Our target is an SCP2 domain-containing protein from the Asgard group, possibly just one domain of it: MSFKEKLEKTAKKVSMFSNLAGPLIGSILPIANSNVFFNIEDGTGCTMEIRDLNIEIKDGRVEPVSLELSGKETNFLDLINGDRSFASAWVNELVSVKGVKNNLLNALVIGMILSM

And here is our starting binder, a nanobody, numbered sequentially along its chain: DVQLVESGGGLVQPGGSLRLSCAASGRTIIGDNMGWFRQAPGKAREFVVAINPFGITRDAVSLEGRFTISRDNAKNTVYLQINSLRPEDTAVYYCASFLPSFAGRIRDEEAYDYWGQGTLVTVSS

This is the structural model for those sequences.
């Protein structure tokens, strides 16, 4: 199963959780509306569109992109399979992150969602 | 603070099944990673299975899918279904929780902040 396919499954589960959690969701997922581009260095990239705590995955780069995560597909698979934490992947340069200056909280929450 | 209380342990025959419960109190666990660990006599505590807030599960590959975790957020409770029980499954089973973070791994015992007292499962030999 590809990273994009796993990310689509995760996005559905997060969206369902957001709809069921009601008022608690802001305390659990403090994430802003944004587009996050996954630059898969050895494959086709995809964009995570976050709108009112619902998440949709689209092929390719879909502007406006506020955060970009770059790495090989195996590194993204290690995250989404729970084999590596986001902090470890970032510190060891297995995944790089652009756009952190104005989006640190979103980057950390996205990293948490990917690797939890 | 959350308090976790395991129940459902006991003596079972090889090949049998058992369902353990972990009741949480003090706050809702809807946003927690929940895990089951076990400690056999004379051995280190080891990861069994866990579930995140979204319902995604992780298990120990060596246990061959015989252990299934589920959560019922309305009851603030987590369950462990153990199938095809073997004598080597004899252990104290612990429920544990932590709030997700970008650094904590759900498989790592060290990530878990809250622990139950454990419930003993004995599989006759």
């Amino acid at each position: 199963m590809s990273f994009k396919e796993k990310l689509e499954k995760t996005a559905k589960k997060v969206s369902m959780f957001s709809n069921l959690a009601g008022p608690l969701i802001g305390s659990i997922l403090p994430i802003a509306n944004s587009n996050v581009f996954f630059n898969i260095e050895d494959g086709t990239g995809c964009t995570m569109e976050i709108r009112d705590l619902n998440i949709e995955i689209k092929d390719g780069r879909v502007e406006p992109v506020s955060l970009e995560l770059s790495g090989k597909e195996t590194n993204f698979l290690d995250l989404i399979n729970g084999d590596r934490s986001f902090a470890s992947a970032w510190v060891n340069e297995l995944v790089s992150v652009k756009g952190v200056k104005n989006n640190l909280l979103n980057a950390l929450v996205i990293g948490m969602i990917l690797s939890m | 603070d959350v308090q976790l209380v395991e129940s459902g342990g006991g003596l079972v025959q090889p090949g049998g099944s058992l369902r353990l419960s972990c009741a949480a109190s003090g706050r809702t666990i809807i946003g927690d990673n929940m895990g089951w660990f076990r400690q056999a006599p004379g051995k280190a505590r080891e990861f069994v299975v866990a579930i995140n807030p979204f319902g995604i599960t992780r298990d120990a590959v060596s246990l061959e899918g015989r252990f299934t975790i589920s959560r019922d957020n309305a009851k603030n409770t987590v369950y462990l279904q153990i199938n095809s029980l073997r004598p080597e499954d004899t252990a104290v089973y612990y429920c544990a929780s932590f709030l997700p973070s970008f650094a904590g791994r759900i498989r790592d015992e060290e990530a878990y902040d809250y622990w139950g007292q454990g419930t003993l499962v004995t599989v006759s030999s």

The site has a largely hydrophobic, helical part, including target Val14, Phe17, Phe86, Leu108 and Met112. Alongside lie a polar stretch from Asn81 to Ser85, and Met116 at the end of the chain. The binder's CDR1 and CDR2 meet Phe17, CDR2 also reaches Met116 and Asn81, and CDR3 extends from Met112 to the polar stretch.

Every structure and binding outcome you will meet here is computed, not measured. We compare each variant with the running best, initially the starting design. Mutations are always in the binder.

## Variant 1: positions 54 and 107

Phe54Tyr with Arg107His likely disfavors complex formation, and strongly. In the starting design, binder Phe54 in CDR2 rests against target Val14, Phe17, Leu29, Ile113 and Met116, while Arg107 in CDR3 forms a salt bridge with target Asp83. The variant has no reliable pose. A hydroxyl in greasy surroundings could be costly, and so could the lost charge.

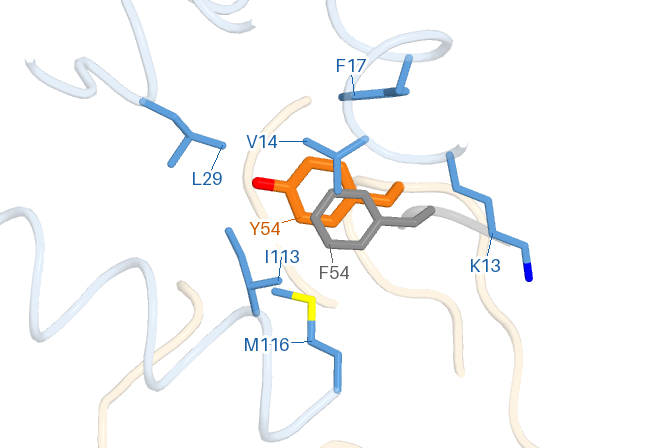
Phe54Tyr near target Val14, Phe17 and Met116, with the old side chain gray, the new one orange and target residues blue. Here and below, any dashes link polar atoms that lie close in one sampled model; the text goes by what most predictions agree on, which may be fewer bonds.

## Variant 2: positions 101 and 105

All told, the Ser101Gly and Arg105Tyr variant is predicted to bind far more weakly. Within CDR3, Ser101 only grazes target Met112, but Arg105 lies along target Asp83, Arg84 and Ser85, hydrogen bonding to the Asp83 backbone. No dependable complex emerges. Tyrosine may suit that polar loop poorly, or glycine may loosen CDR3.

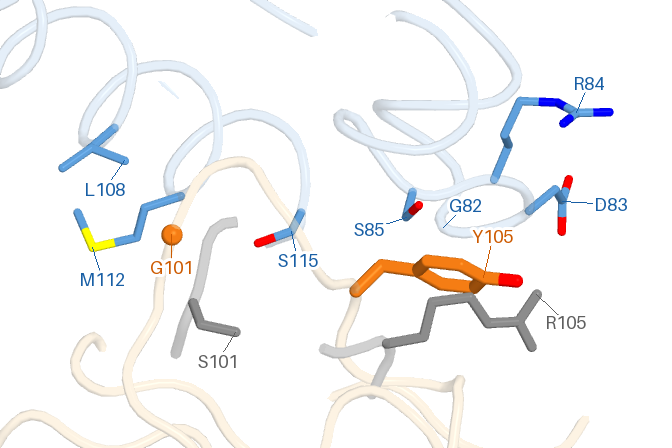
Ser101Gly and Arg105Tyr, with target Asp83, Arg84, Ser85 and Met112.

## Variant 3: positions 54 and 102

As for Phe54Leu with Phe102Ser, the binder ends up binding much worse in the prediction. Both aromatic rings go: the one beside target Phe17, and the one in CDR3 that meets target Phe86, Ala87 and Leu108. The variant cannot be placed confidently. Smaller side chains plausibly leave hydrophobic surface uncovered, though we cannot divide the blame.

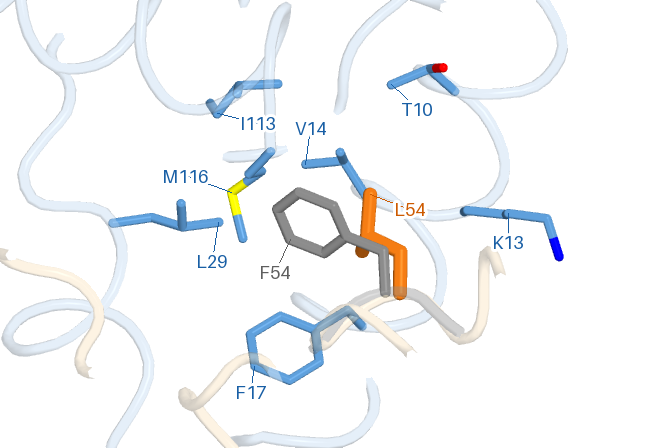
Phe54Leu, overlaid on the earlier design's pose, near target Val14, Phe17 and Ile113.

## Variant 4: positions 31 and 58

We try Gly31Leu with Arg58His, and modelled binding rises sharply. In CDR1, Gly31 hardly reaches target Ile28, whereas leucine settles against both Ile28 and Phe17, presumably covering more hydrophobic surface. In CDR2, histidine keeps arginine's hydrogen bond to the target's Met116 backbone and trades the one to Ile80 for one to Asn81. Binder Arg107 also gains contact with target Gly82. Either mutation could be responsible, and both enter the running best.

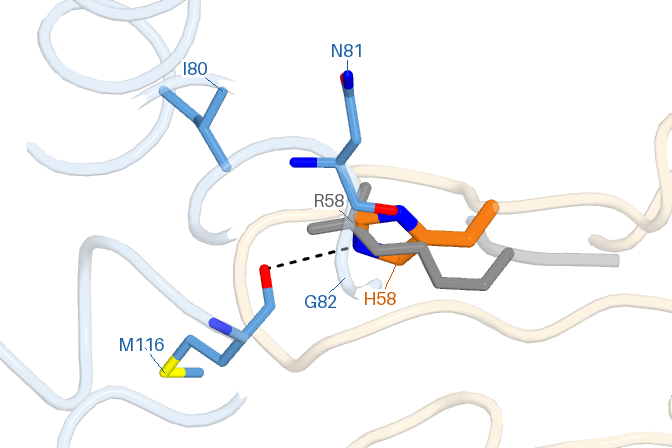
Arg58His, with target Ile80, Asn81, Gly82 and Met116.

## Variant 5: positions 58 and 102

Introduced into the running best, His58Leu and Phe102Leu produce a large predicted loss in binding, with no trustworthy pose. Leucine's side chain cannot make the hydrogen bonds that His58 offers to target Asn81 and Met116. At 102, it may also be too small to replace a ring touching target Phe86, Ala87, Leu108 and Met112.

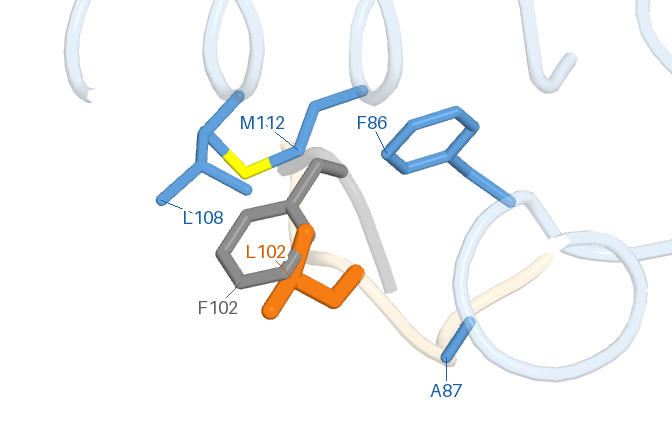
Phe102Leu among target Phe86, Ala87, Leu108 and Met112.

## Variant 6: positions 103 and 107

For Ala103Asn with Arg107His, the computed consequence is a large loss in complex formation. This time we have a pose to inspect. His107 still touches target Gly82, but the Asp83 salt bridge and the hydrogen bond to the Asn81 backbone are gone, probably because histidine is shorter and mostly neutral. Nearby, Asn103 lacks alanine's backbone hydrogen bond to target Ser85. Binder Leu31 and Pro53 also lose target Phe17, so the disturbance spreads beyond CDR3.

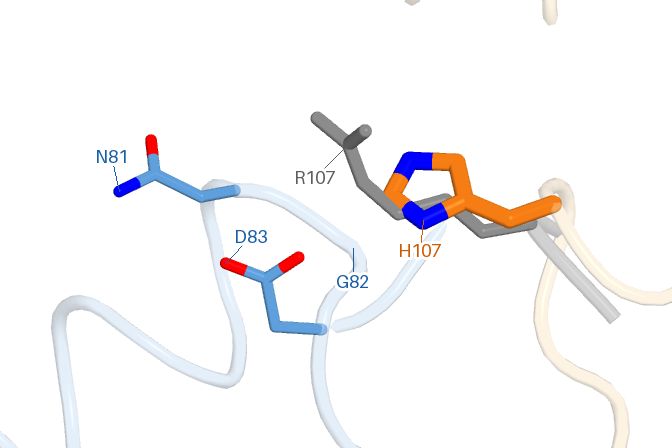
Arg107His beside target Asn81, Gly82 and Asp83.

## Variant 7: positions 54 and 107 again

Phe54Tyr, now with Arg107Ile, likely disfavors complex formation by a wide margin, and the pose is uncertain. Isoleucine can neither pair with target Asp83 nor donate a side-chain hydrogen bond to Asn81. Tyrosine again brings a hydroxyl toward the hydrophobic patch around target Phe17. Since both Tyr54 variants also remove Arg107, we cannot judge tyrosine alone.

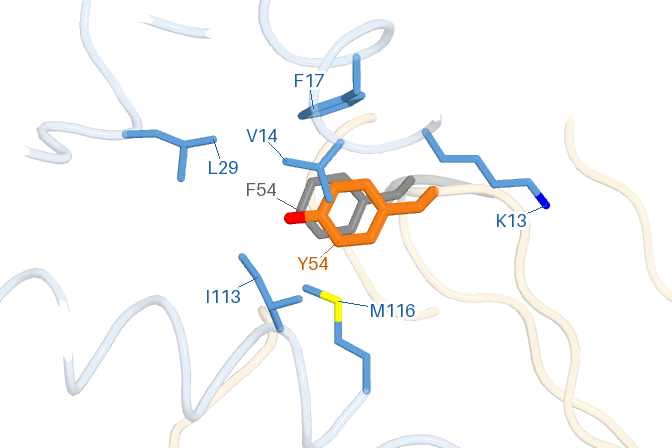
Phe54Tyr, with target Lys13, Val14, Phe17, Leu29, Ile113 and Met116.

## Variant 8: positions 52 and 105

All told, the Asn52Asp and Arg105Gly variant is expected to bind far more weakly. Asn52 in CDR2 hydrogen bonds to the backbone of target Met116, and aspartate gives up its donor group for a negative charge. Glycine removes the side chain lying against target Asp83 and Arg84. Without a credible pose, both explanations remain inferences.

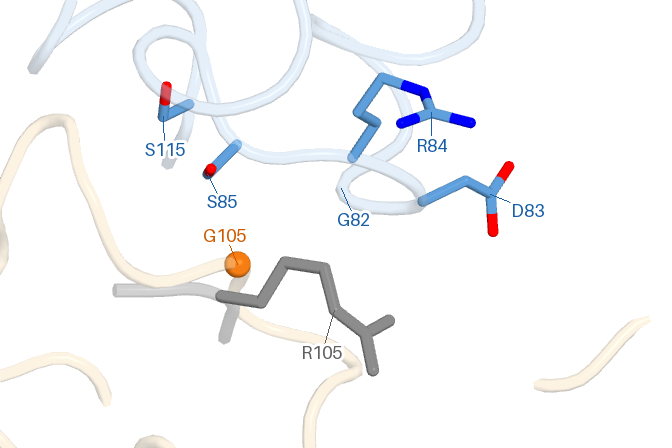
Arg105Gly beside the target stretch from Gly82 to Ser85.

## Variant 9: position 31

As for Leu31Trp, the binder ends up with worse predicted binding. Tryptophan keeps target Phe17 and Ile28 and adds Ile25, but across the interface binder Phe102 loses target Met112. Perhaps the bulky ring shifts how the nanobody sits. We keep leucine.

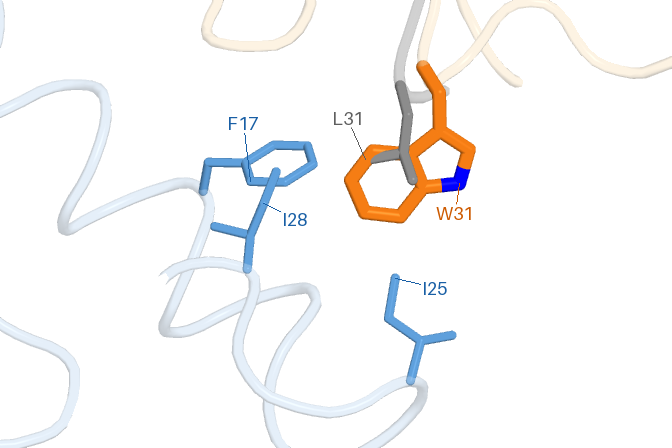
Leu31Trp, with target Phe17, Ile25 and Ile28.

## Variant 10: position 104

We try Gly104Val, and binding rises, according to the model. Yet valine, like glycine, only brushes target Ser85. The changes are elsewhere: binder Ile30 and Leu31 reach target Leu24, Arg107 gains a hydrogen bond to the target's Gly82 backbone, and Ala103 loses its bond to Ser85. Valine may restrict CDR3 to a helpful shape. It joins the running best.

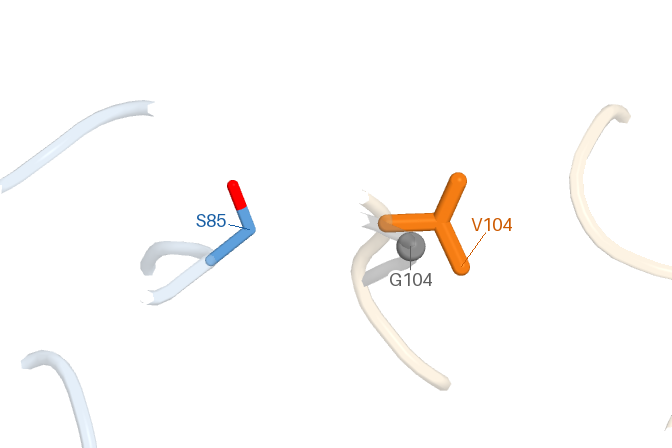
Gly104Val next to target Ser85.

## Variant 11: positions 54 and 56

Introduced into the running best, Phe54Trp and Ile56Val produce a loss in computed binding. Tryptophan keeps most of phenylalanine's neighbors, exchanging target Ile28 for Ile113. Further along CDR2, the shorter valine retains target Lys13 but no longer reaches Thr10. So the larger ring can be accommodated, but either its fit or the trimming at 56 may carry a cost.

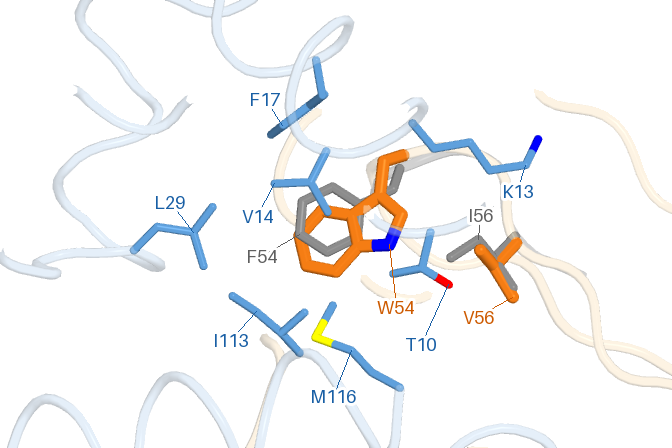
Phe54Trp and Ile56Val, with target Thr10, Lys13, Phe17 and Ile113.

## Variant 12: positions 52 and 56

For Asn52Thr with Ile56Pro, the predicted consequence is a steep loss, and no convincing complex is found. Threonine may be too short to preserve asparagine's hydrogen bond to target Met116. Proline replaces the side chain resting on target Thr10 and Lys13, and could distort CDR2.

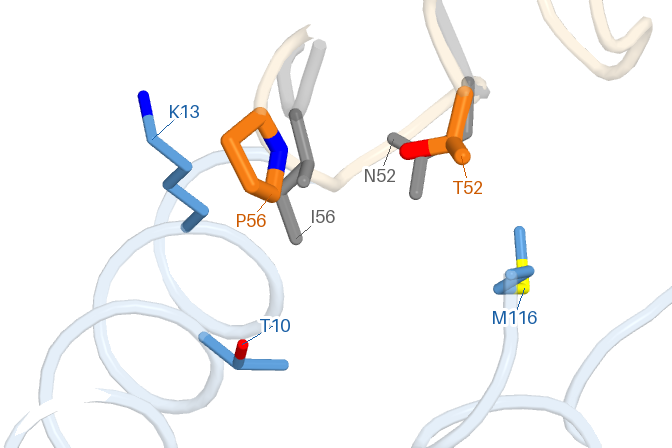
Asn52Thr and Ile56Pro, overlaid on the earlier design's pose, with target Thr10, Lys13 and Met116.

## Variant 13: position 58

His58Arg likely disfavors complex formation, and heavily. Notice that arginine keeps the hydrogen bonds to the target's Asn81 and Met116 backbones and even adds one to Ile80, so the contacts do not explain the drop. But this reversal isolates position 58: histidine is preferred here, which suggests it contributed to the gain in variant 4.

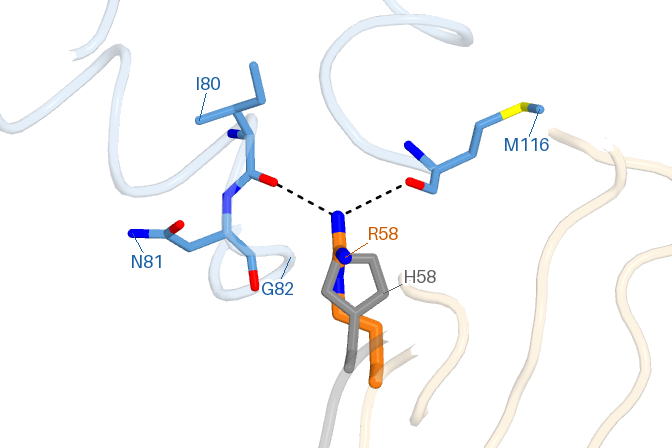
His58Arg, with target Ile80, Asn81 and Met116.

## Variant 14: positions 56 and 104

All told, the Ile56Trp and Val104Thr variant binds far more weakly in the model. Tryptophan stays on target Lys13 but exchanges Thr10 for Lys9. Threonine only skims target Ser85 and Ser115, and binder Ile30 loses target Leu24. Bulk at 56 or polarity at 104 could be at fault, though these modest contact changes hardly explain so large a loss.

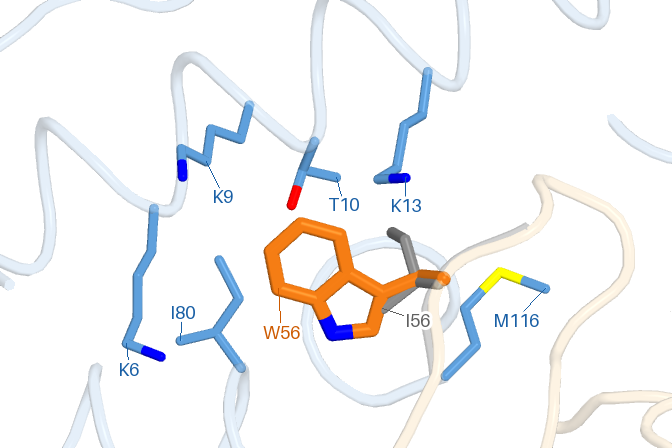
Ile56Trp near target Lys9, Thr10 and Lys13.

## Variant 15: positions 28 and 103

As for Thr28Ser with Ala103Leu, the binder ends up with better predicted binding. Position 28 in CDR1 has no lasting target contact before or after. Where alanine only grazes target Ser85 and Ala87, Leu103 restores the backbone hydrogen bond to Ser85. Meanwhile, binder Ile30 and Leu31 lose target Leu24, and Phe102 stops packing against target Ala87. Leucine may help position the loop, but neither mutation is tested alone. We carry both forward.

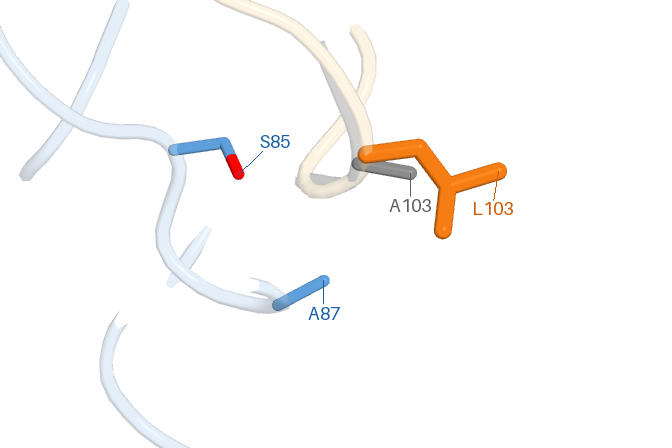
Ala103Leu beside target Ser85 and Ala87.

## Variant 16: position 101

We try Ser101Glu, and modelled binding drops steeply, leaving no reliable pose. Serine scarcely touches target Met112, but it sits between binder Pro100 and Phe102, which both rest on that methionine. A longer, charged side chain probably fits poorly at this hydrophobic spot.

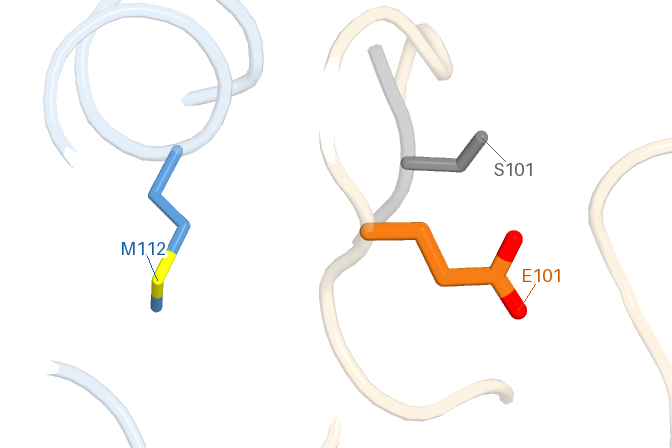
Ser101Glu next to target Met112.

## What this target wants

The overall best is variant 15, carrying Thr28Ser, Gly31Leu, Arg58His, Ala103Leu and Gly104Val: DVQLVESGGGLVQPGGSLRLSCAASGRSIILDNMGWFRQAPGKAREFVVAINPFGITHDAVSLEGRFTISRDNAKNTVYLQINSLRPEDTAVYYCASFLPSFLVRIRDEEAYDYWGQGTLVTVSS

Its interface is confidently modelled, and it is predicted to bind far better than the starting design.

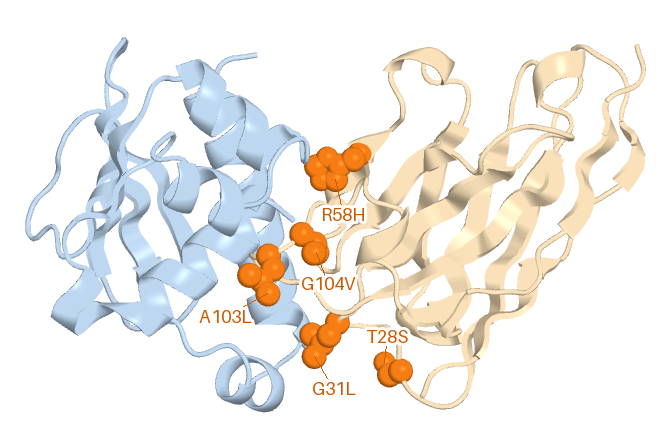
The final complex, with the target pale blue, the binder pale orange and side chains that differ from the start as orange spheres.

The predictions favor hydrophobic coverage of two neighboring patches. Around target Phe17, that means binder Ile30, Leu31, Pro53 and Phe54, with Ile56 on target Thr10 and Lys13. Around target Met112, it means Pro100 and Phe102, whose ring also meets target Phe86 and Leu108 while its backbone bonds to Phe86 and Ala87.

At the polar edge, they favor hydrogen-bond donors facing the target's backbone: Asn52 at Met116, His58 at Asn81 and Met116, Arg105 at Asp83, and Arg107 at Asn81 and Gly82, with its salt bridge to Asp83. Within CDR3, they favor a small serine at 101, valine at 104 and, less certainly, leucine at 103.

Single mutations argue against tryptophan at 31, arginine at 58 and glutamate at 101. Replacing Asn52, Phe54, Ile56, Phe102, Arg105 or Arg107 always accompanies weaker predicted binding, but only ever in paired mutations, so treat those as provisional warnings. And avoid chasing contacts for their own sake: here, a side chain can touch more of the target and still give a worse prediction.